The target was a MoaD/ThiS family protein from Verrucomicrobiales.

Target sequence: MVLKIILFSVLQDVAGEQQIEMEVPMCGCNVEELLQFLYGKWAELEKWDSVIRIAVEHDYVDRTFKLRDGHVVALMPPMQGG

Starting antibody Fv, numbered sequentially along each chain: VH: EVQLQESGPSLVKPSQTLSLTCSVTGDSDTSYRYSWIRKFPGNKLEYMGYISGNGDTSYHPSLKSRISITRDTSKNQYYLQLNSVTTEDTATYYCARYGDGYWGQGTSVTVSS VL: DIVLTQSPATLSVTPGDSVSLSCRASQSISFLFHWYQQKSHESPRLLIKYLLERLSGIPSRFSGSGSGTDFTLSINSVETEDFGMYFCQQVSLLPYTFGGGTKLEIK

Backbone model:
Amino acid sequence: MVLKIILFSVLQDVAGEQQIEMEVPMCGCNVEELLQFLYGKWAELEKWDSVIRIAVEHDYVDRTFKLRDGHVVALMPPMQGG
Amino acid sequence: EVQLQESGPSLVKPSQTLSLTCSVTGDSDTSYRYSWIRKFPGNKLEYMGYISGNGDTSYHPSLKSRISITRDTSKNQYYLQLNSVTTEDTATYYCARYGDGYWGQGTSVTVSS
Amino acid sequence: DIVLTQSPATLSVTPGDSVSLSCRASQSISFLFHWYQQKSHESPRLLIKYLLERLSGIPSRFSGSGSGTDFTLSINSVETEDFGMYFCQQVSLLPYTFGGGTKLEIK
């Protein structure tokens, strides 16, 4: 499964990139599982865990949302304060 | 080179509190998740819980009433406290860093009268 | 809790043999799945993370596969240094759990 990950604002500094295409080993993972994988890749990203916002294809989603091949996943910090 | 080292008593009496320290050297980055894992006699591994880079904790439900995982980021140390121990808490205790597979060497703890 | 059942409990082989170690989950899990090696008097060593990703320094004779509930660690042409315990771990659902282990021993 190939996903496009878009990081916004300060999260770009954590990953060192604005946009990443990423292959995940199996189809059907949810957003929570993707985040756990990304935290293993970028430990500093986990510091945002309680406040990070997630959108898939321009719609905000919760962490149970199931991802599909080709989905565009946006990771955003909280918009207030910053 | 990142190194993790567990330390603490090797013998603890029943009903006492087990306190262990994981000391991390070779990296000052405090953003990593650190876990405590124990291995019982008979080679059974149990994931006890973790502390994340922001200080949030998660504990195994069977331990939740008696476990505490804390840290001191200025010392780069991570602590396990397990209250009210019994002989069933006899195990080798490990700390580990999430994502890159660094484990300590383990410290053997016996709970006995 | 997700139970991981490893089989066989013991696998006796001659160096040069190719082997497969099984780990079966009690319910479907994601790619958040790891394999460890533990030799006598040592800590566990992470071999493969996230189902397929071999850690740096792990020989290419080790590979992971599987999906859903059935996962496999393969070792092509076992070498004498490969003997020891192998554990699977899931980190898909709390509480995180380990399998009971497979002992790989010399025949």

All structures and binding outcomes here were predicted by computation, and none was measured.

The first mutant combined heavy-chain S52P and light-chain L52V. The serine had rested against target E46 and the leucine against target P25. Of the starting design and this mutant, the mutant was the better predicted binder, and both substitutions were kept. Each new residue retained its predecessor's partner, so the contacts neither explained the gain nor showed which substitution supplied it.

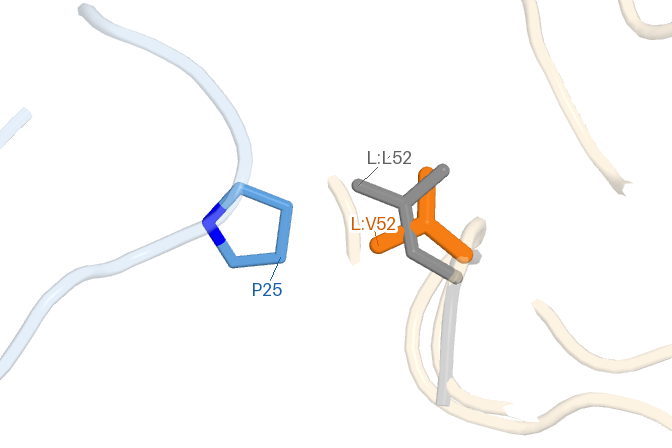
Light-chain L52V beside target P25, with the old side chain gray, the new one orange and the target blue. Here and below, any dashes link polar atoms that lie close in one sampled model; the text goes by what most predictions agree on, which may be fewer bonds.

Light-chain F31Y added a hydroxyl to a ring that lay against target V24, P25, M26, C29 and F37. Following this substitution, the Fv was predicted to bind far more weakly than the best design so far, and F31 stayed. The mutant could not be placed reliably on the target. This largely nonpolar patch probably offered the hydroxyl too little room or no hydrogen-bond partner.

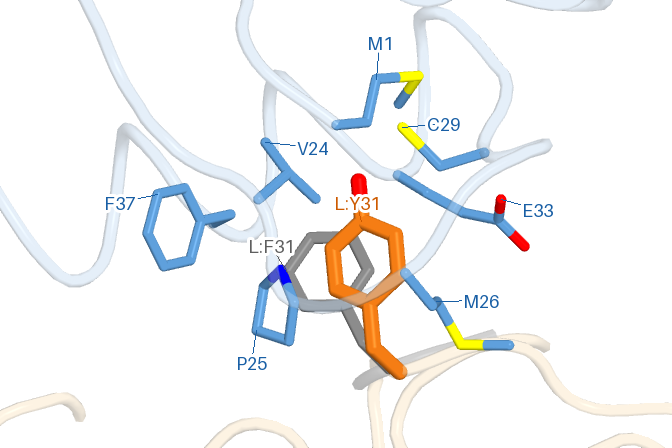
Light-chain F31Y laid onto the earlier pose, near target V24, P25, M26, C29 and F37.

Heavy-chain Y50A and P52H were tried with light-chain S92R. The tyrosine had grazed target E46, the proline had packed against it, and the serine had hydrogen-bonded to target E33. Predicted affinity was far lower than for the best design so far, and all three were dropped. No dependable binding geometry emerged, and the loss could not be assigned to one substitution.

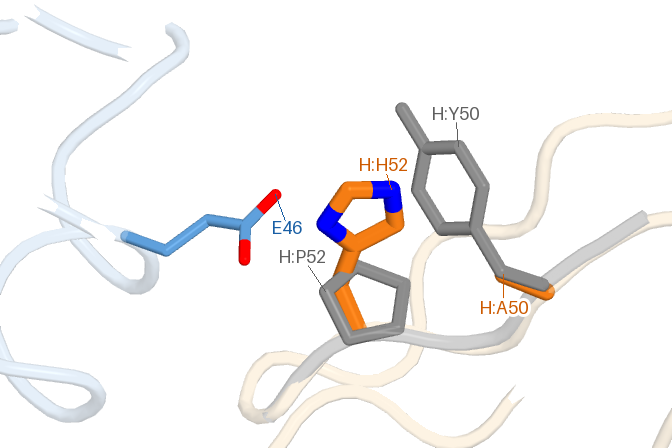
Heavy-chain P52H and Y50A laid onto the earlier pose, beside target E46.

Light-chain F31N put a small amide in place of the ring contacting target V24, P25, M26, C29 and F37. Relative to the best design so far, it made the modelled interaction much weaker and was discarded. The bound arrangement was uncertain. Together with F31Y, this suggested that the patch needed a fully nonpolar partner.

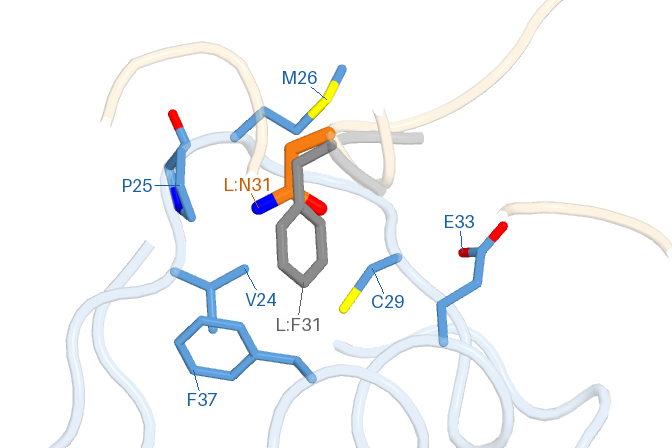
Light-chain F31N superimposed on the earlier pose, near target V24, P25, M26, C29 and F37.

Light-chain Y50W enlarged an aromatic residue that leaned on target F37. The predicted effect was a tighter hold on the target, and this mutant became the best design so far. The tryptophan still met F37, and its broader ring system may have covered that hydrophobic side chain more fully.

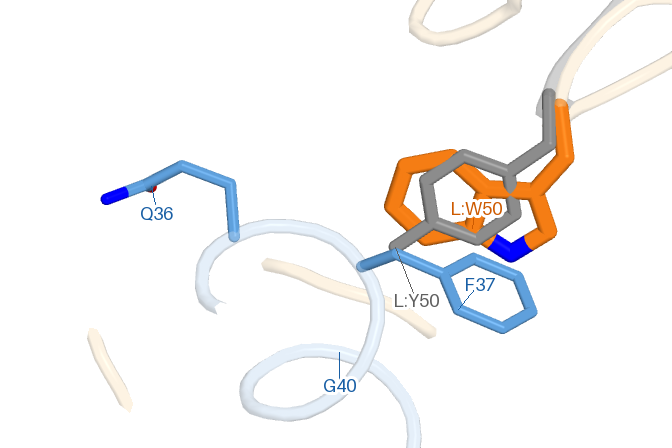
Light-chain Y50W with target Q36, F37 and G40.

Heavy-chain Y50K replaced a tyrosine that only brushed target E46. Computed binding worsened sharply against the best design so far, so the tyrosine remained. Despite its complementary charge, the lysine made no consistent contact with the target. The loss seemed too large for so slight a contact, suggesting that the ring supported the Fv's own binding surface.

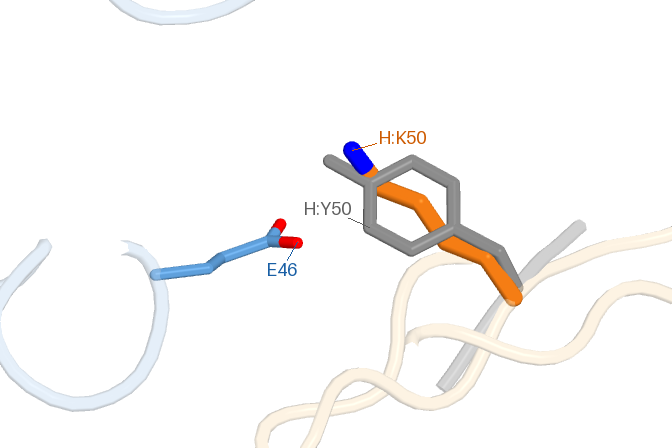
Heavy-chain Y50K near target E46.

The next mutant paired heavy-chain Y50R and Y98Q. Y50 had skimmed target E46, while Y98 had hydrogen-bonded to the backbone of target Q36 and lain against Y39 and G40. Between this mutant and the best design so far, the latter was by far the better predicted binder and was retained. The mutant had no convincing placement. Losing either ring could have mattered, although Y50K had already shown position 50 to be sensitive alone.

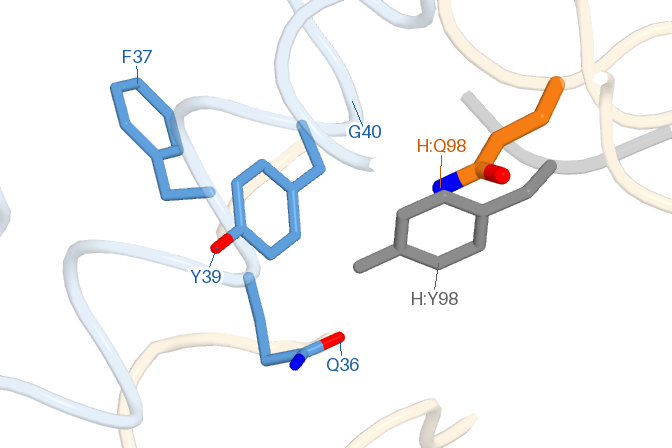
Heavy-chain Y98Q with target Q36, F37, Y39 and G40.

Heavy-chain G99T came with light-chain V52Y. The glycine had just reached target G40, and the valine had sat against target P25. With these substitutions, the Fv was expected to bind more weakly than the best design so far, and neither was kept. Both contacts persisted, and heavy-chain R33 gained packing against target E46. Added bulk may have caused strain, but the contacts did not account for the loss.

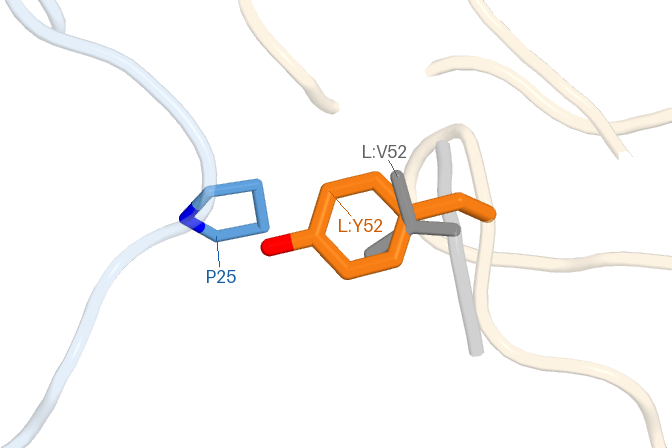
Light-chain V52Y beside target P25.

Light-chain L32S shortened a leucine nestled against target E33, Q36 and F37. Predicted affinity was lower than for the best design so far, and the leucine stayed. The serine traded that packing for a hydrogen bond to E33, while light-chain S30, F31 and W50 picked up contacts with target C29, E33 and Q36, respectively. These apparently did not compensate for the leucine's nonpolar bulk against the helix.

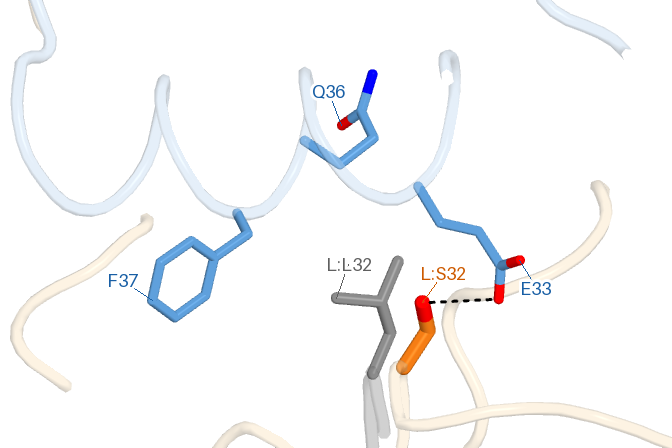
Light-chain L32S with target E33, Q36 and F37.

Heavy-chain S31H, N54Q and Y98S were introduced together. On the target, the serine had touched A43 and E44, the asparagine K47, and the tyrosine Y39, G40 and the Q36 backbone. Relative to the best design so far, they made the computed interaction far weaker and were set aside. No trustworthy complex resulted. Removal of the tyrosine ring was a plausible cause, but was never tested alone.

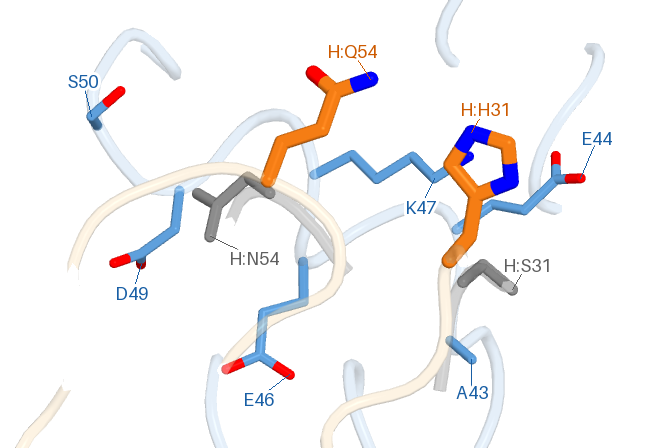
Heavy-chain S31H and N54Q laid onto the earlier pose, near target A43, E44, E46 and K47.

Heavy-chain G99S added a small side chain where the glycine lightly touched target G40. The predicted hold was neither clearly tighter nor looser than that of the best design so far, which stayed unchanged. The serine hydrogen-bonded to the G40 backbone, while light-chain L32 lost its packing against target Q36. The two effects may have cancelled.

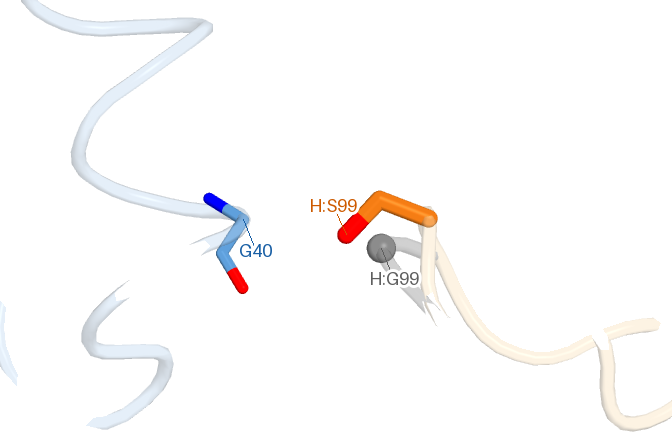
Heavy-chain G99S beside target G40.

Heavy-chain N54K was combined with light-chain F31V. The asparagine had lain against target K47, and the phenylalanine against target V24, P25, M26, C29 and F37. Predicted binding worsened greatly compared with the best design so far, and the pair was dropped. The new contacts could not be established with confidence. Lysine may have repelled K47, valine may have underfilled the nonpolar patch, or both.

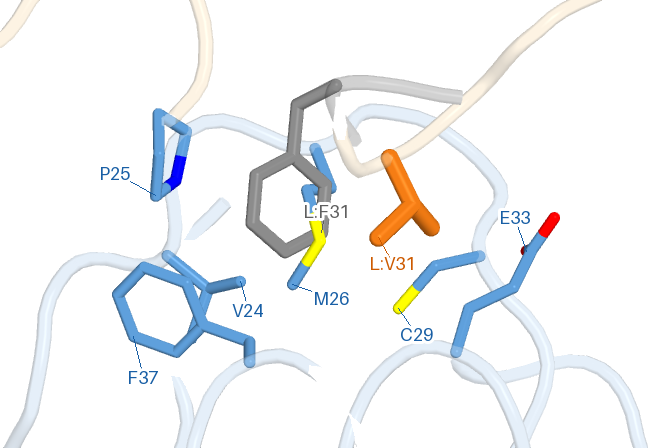
Light-chain F31V with target V24, P25, M26, C29 and F37.

Light-chain S92T added a methyl group to the serine that hydrogen-bonded to target E33. Of this mutant and the best design so far, the mutant was the better predicted binder and was carried forward. The threonine only grazed E33, and light-chain S30 also lost its hydrogen bond to that residue. The contacts left the gain unexplained, though such bonds can be worth little when water competes for them.

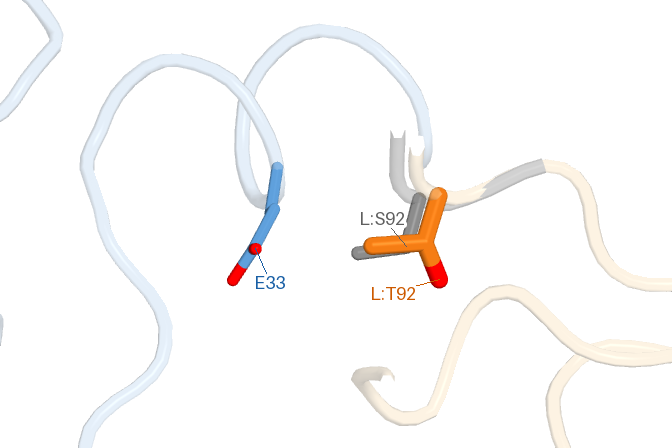
Light-chain S92T beside target E33.

Heavy-chain D56N and light-chain V91L and L93G changed residues with no consistent target contact. Following these substitutions, the Fv was predicted to bind more strongly, and it became the best design so far. The new residues did not engage the target either, but heavy-chain N54 gained a hydrogen bond to the backbone of target E46. The benefit was probably indirect, through loop shape or reduced negative charge, and no single substitution could be credited.

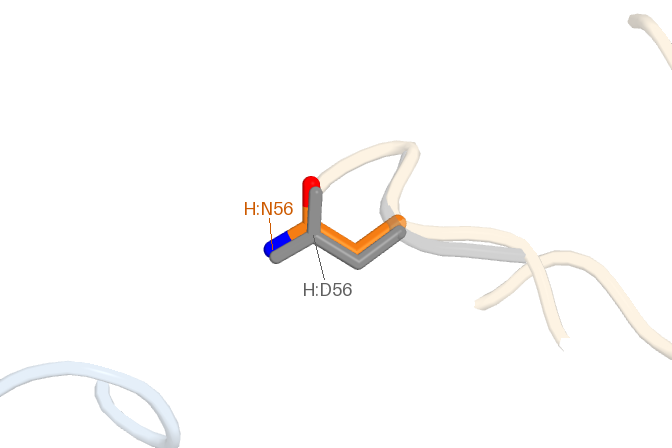
Heavy-chain D56N, with no target residue close enough to draw.

Light-chain W50Y put tyrosine back in place of the tryptophan resting on target F37. Computed affinity was lower than for the best design so far, so the tryptophan remained. The tyrosine still contacted F37. This mirrored the earlier Y50W result and supported the inference that the larger ring packed better there.

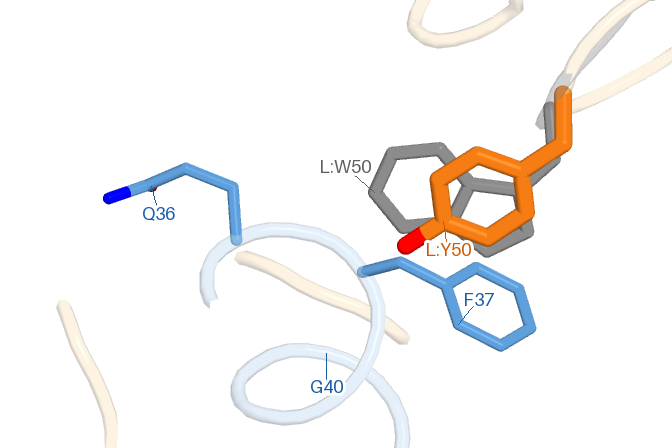
Light-chain W50Y with target Q36, F37 and G40.

Light-chain L32K placed a positive charge where the leucine met target E33, Q36 and F37. Relative to the best design so far, it made the predicted interaction much weaker and was not kept. The mutant's position on the target was unresolved. As with L32S, nonpolar packing seemed to matter more here than offering E33 a polar partner.

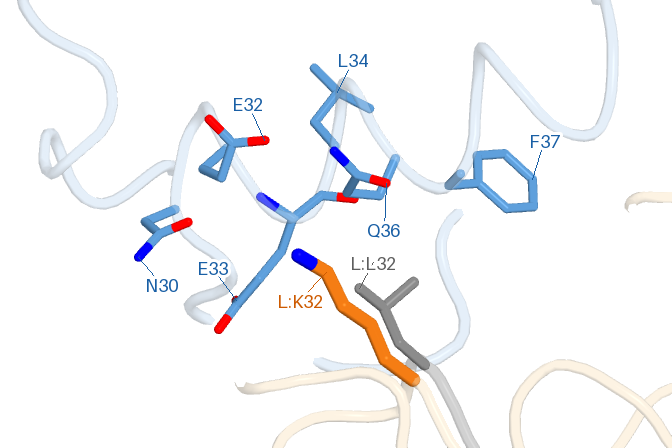
Light-chain L32K superimposed on the earlier pose, near target E33, Q36 and F37.

The best design overall carried heavy-chain S52P and D56N with light-chain Y50W, L52V, V91L, S92T and L93G. It was predicted to bind far better than the starting Fv, and its interface was modelled with confidence.

Final sequence: VH: EVQLQESGPSLVKPSQTLSLTCSVTGDSDTSYRYSWIRKFPGNKLEYMGYIPGNGNTSYHPSLKSRISITRDTSKNQYYLQLNSVTTEDTATYYCARYGDGYWGQGTSVTVSS VL: DIVLTQSPATLSVTPGDSVSLSCRASQSISFLFHWYQQKSHESPRLLIKWLVERLSGIPSRFSGSGSGTDFTLSINSVETEDFGMYFCQQLTGLPYTFGGGTKLEIK

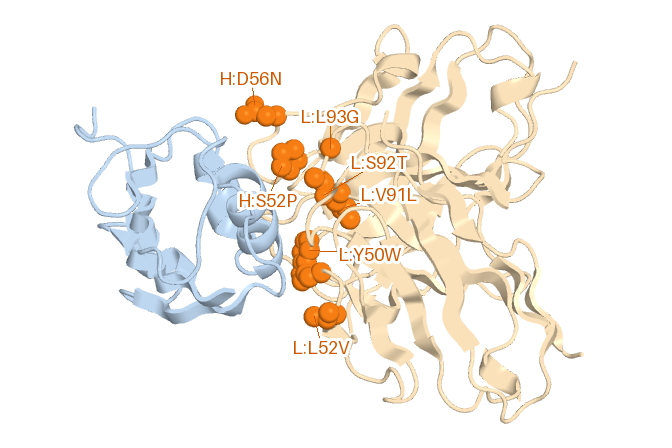
The final complex, with the target pale blue, the Fv pale orange and the side chains that differ from the start as orange spheres.

The predictions favored a hydrophobic light-chain surface around target F37. That meant phenylalanine at light-chain 31, reaching target V24, P25, M26 and C29, with leucine at light-chain 32 against the helix and tryptophan rather than tyrosine at light-chain 50. Valine at light-chain 52 covered target P25, although its contribution was never isolated. Threonine was preferred to serine at light-chain 92, even at the cost of hydrogen bonds to target E33.

On the heavy chain, the predictions favored keeping Y50, possibly as structural support, and less certainly Y98, which met target Q36, Y39 and G40. Heavy-chain R33, never substituted, formed a salt bridge with target E46 and a hydrogen bond with Q36. Heavy-chain P52 and N54 lay along target E46 and K47, and heavy-chain S31 and Y32 covered the area around target A43. Heavy-chain D29 remained near target E44, a possible repulsion left untested.

The predictions argued against polar groups at light-chain 31 and 32, against removing the heavy-chain tyrosines at 50 and 98, and against adding positive residues merely because a target glutamate was close. Preserving nonpolar packing generally counted for more than adding a hydrogen bond.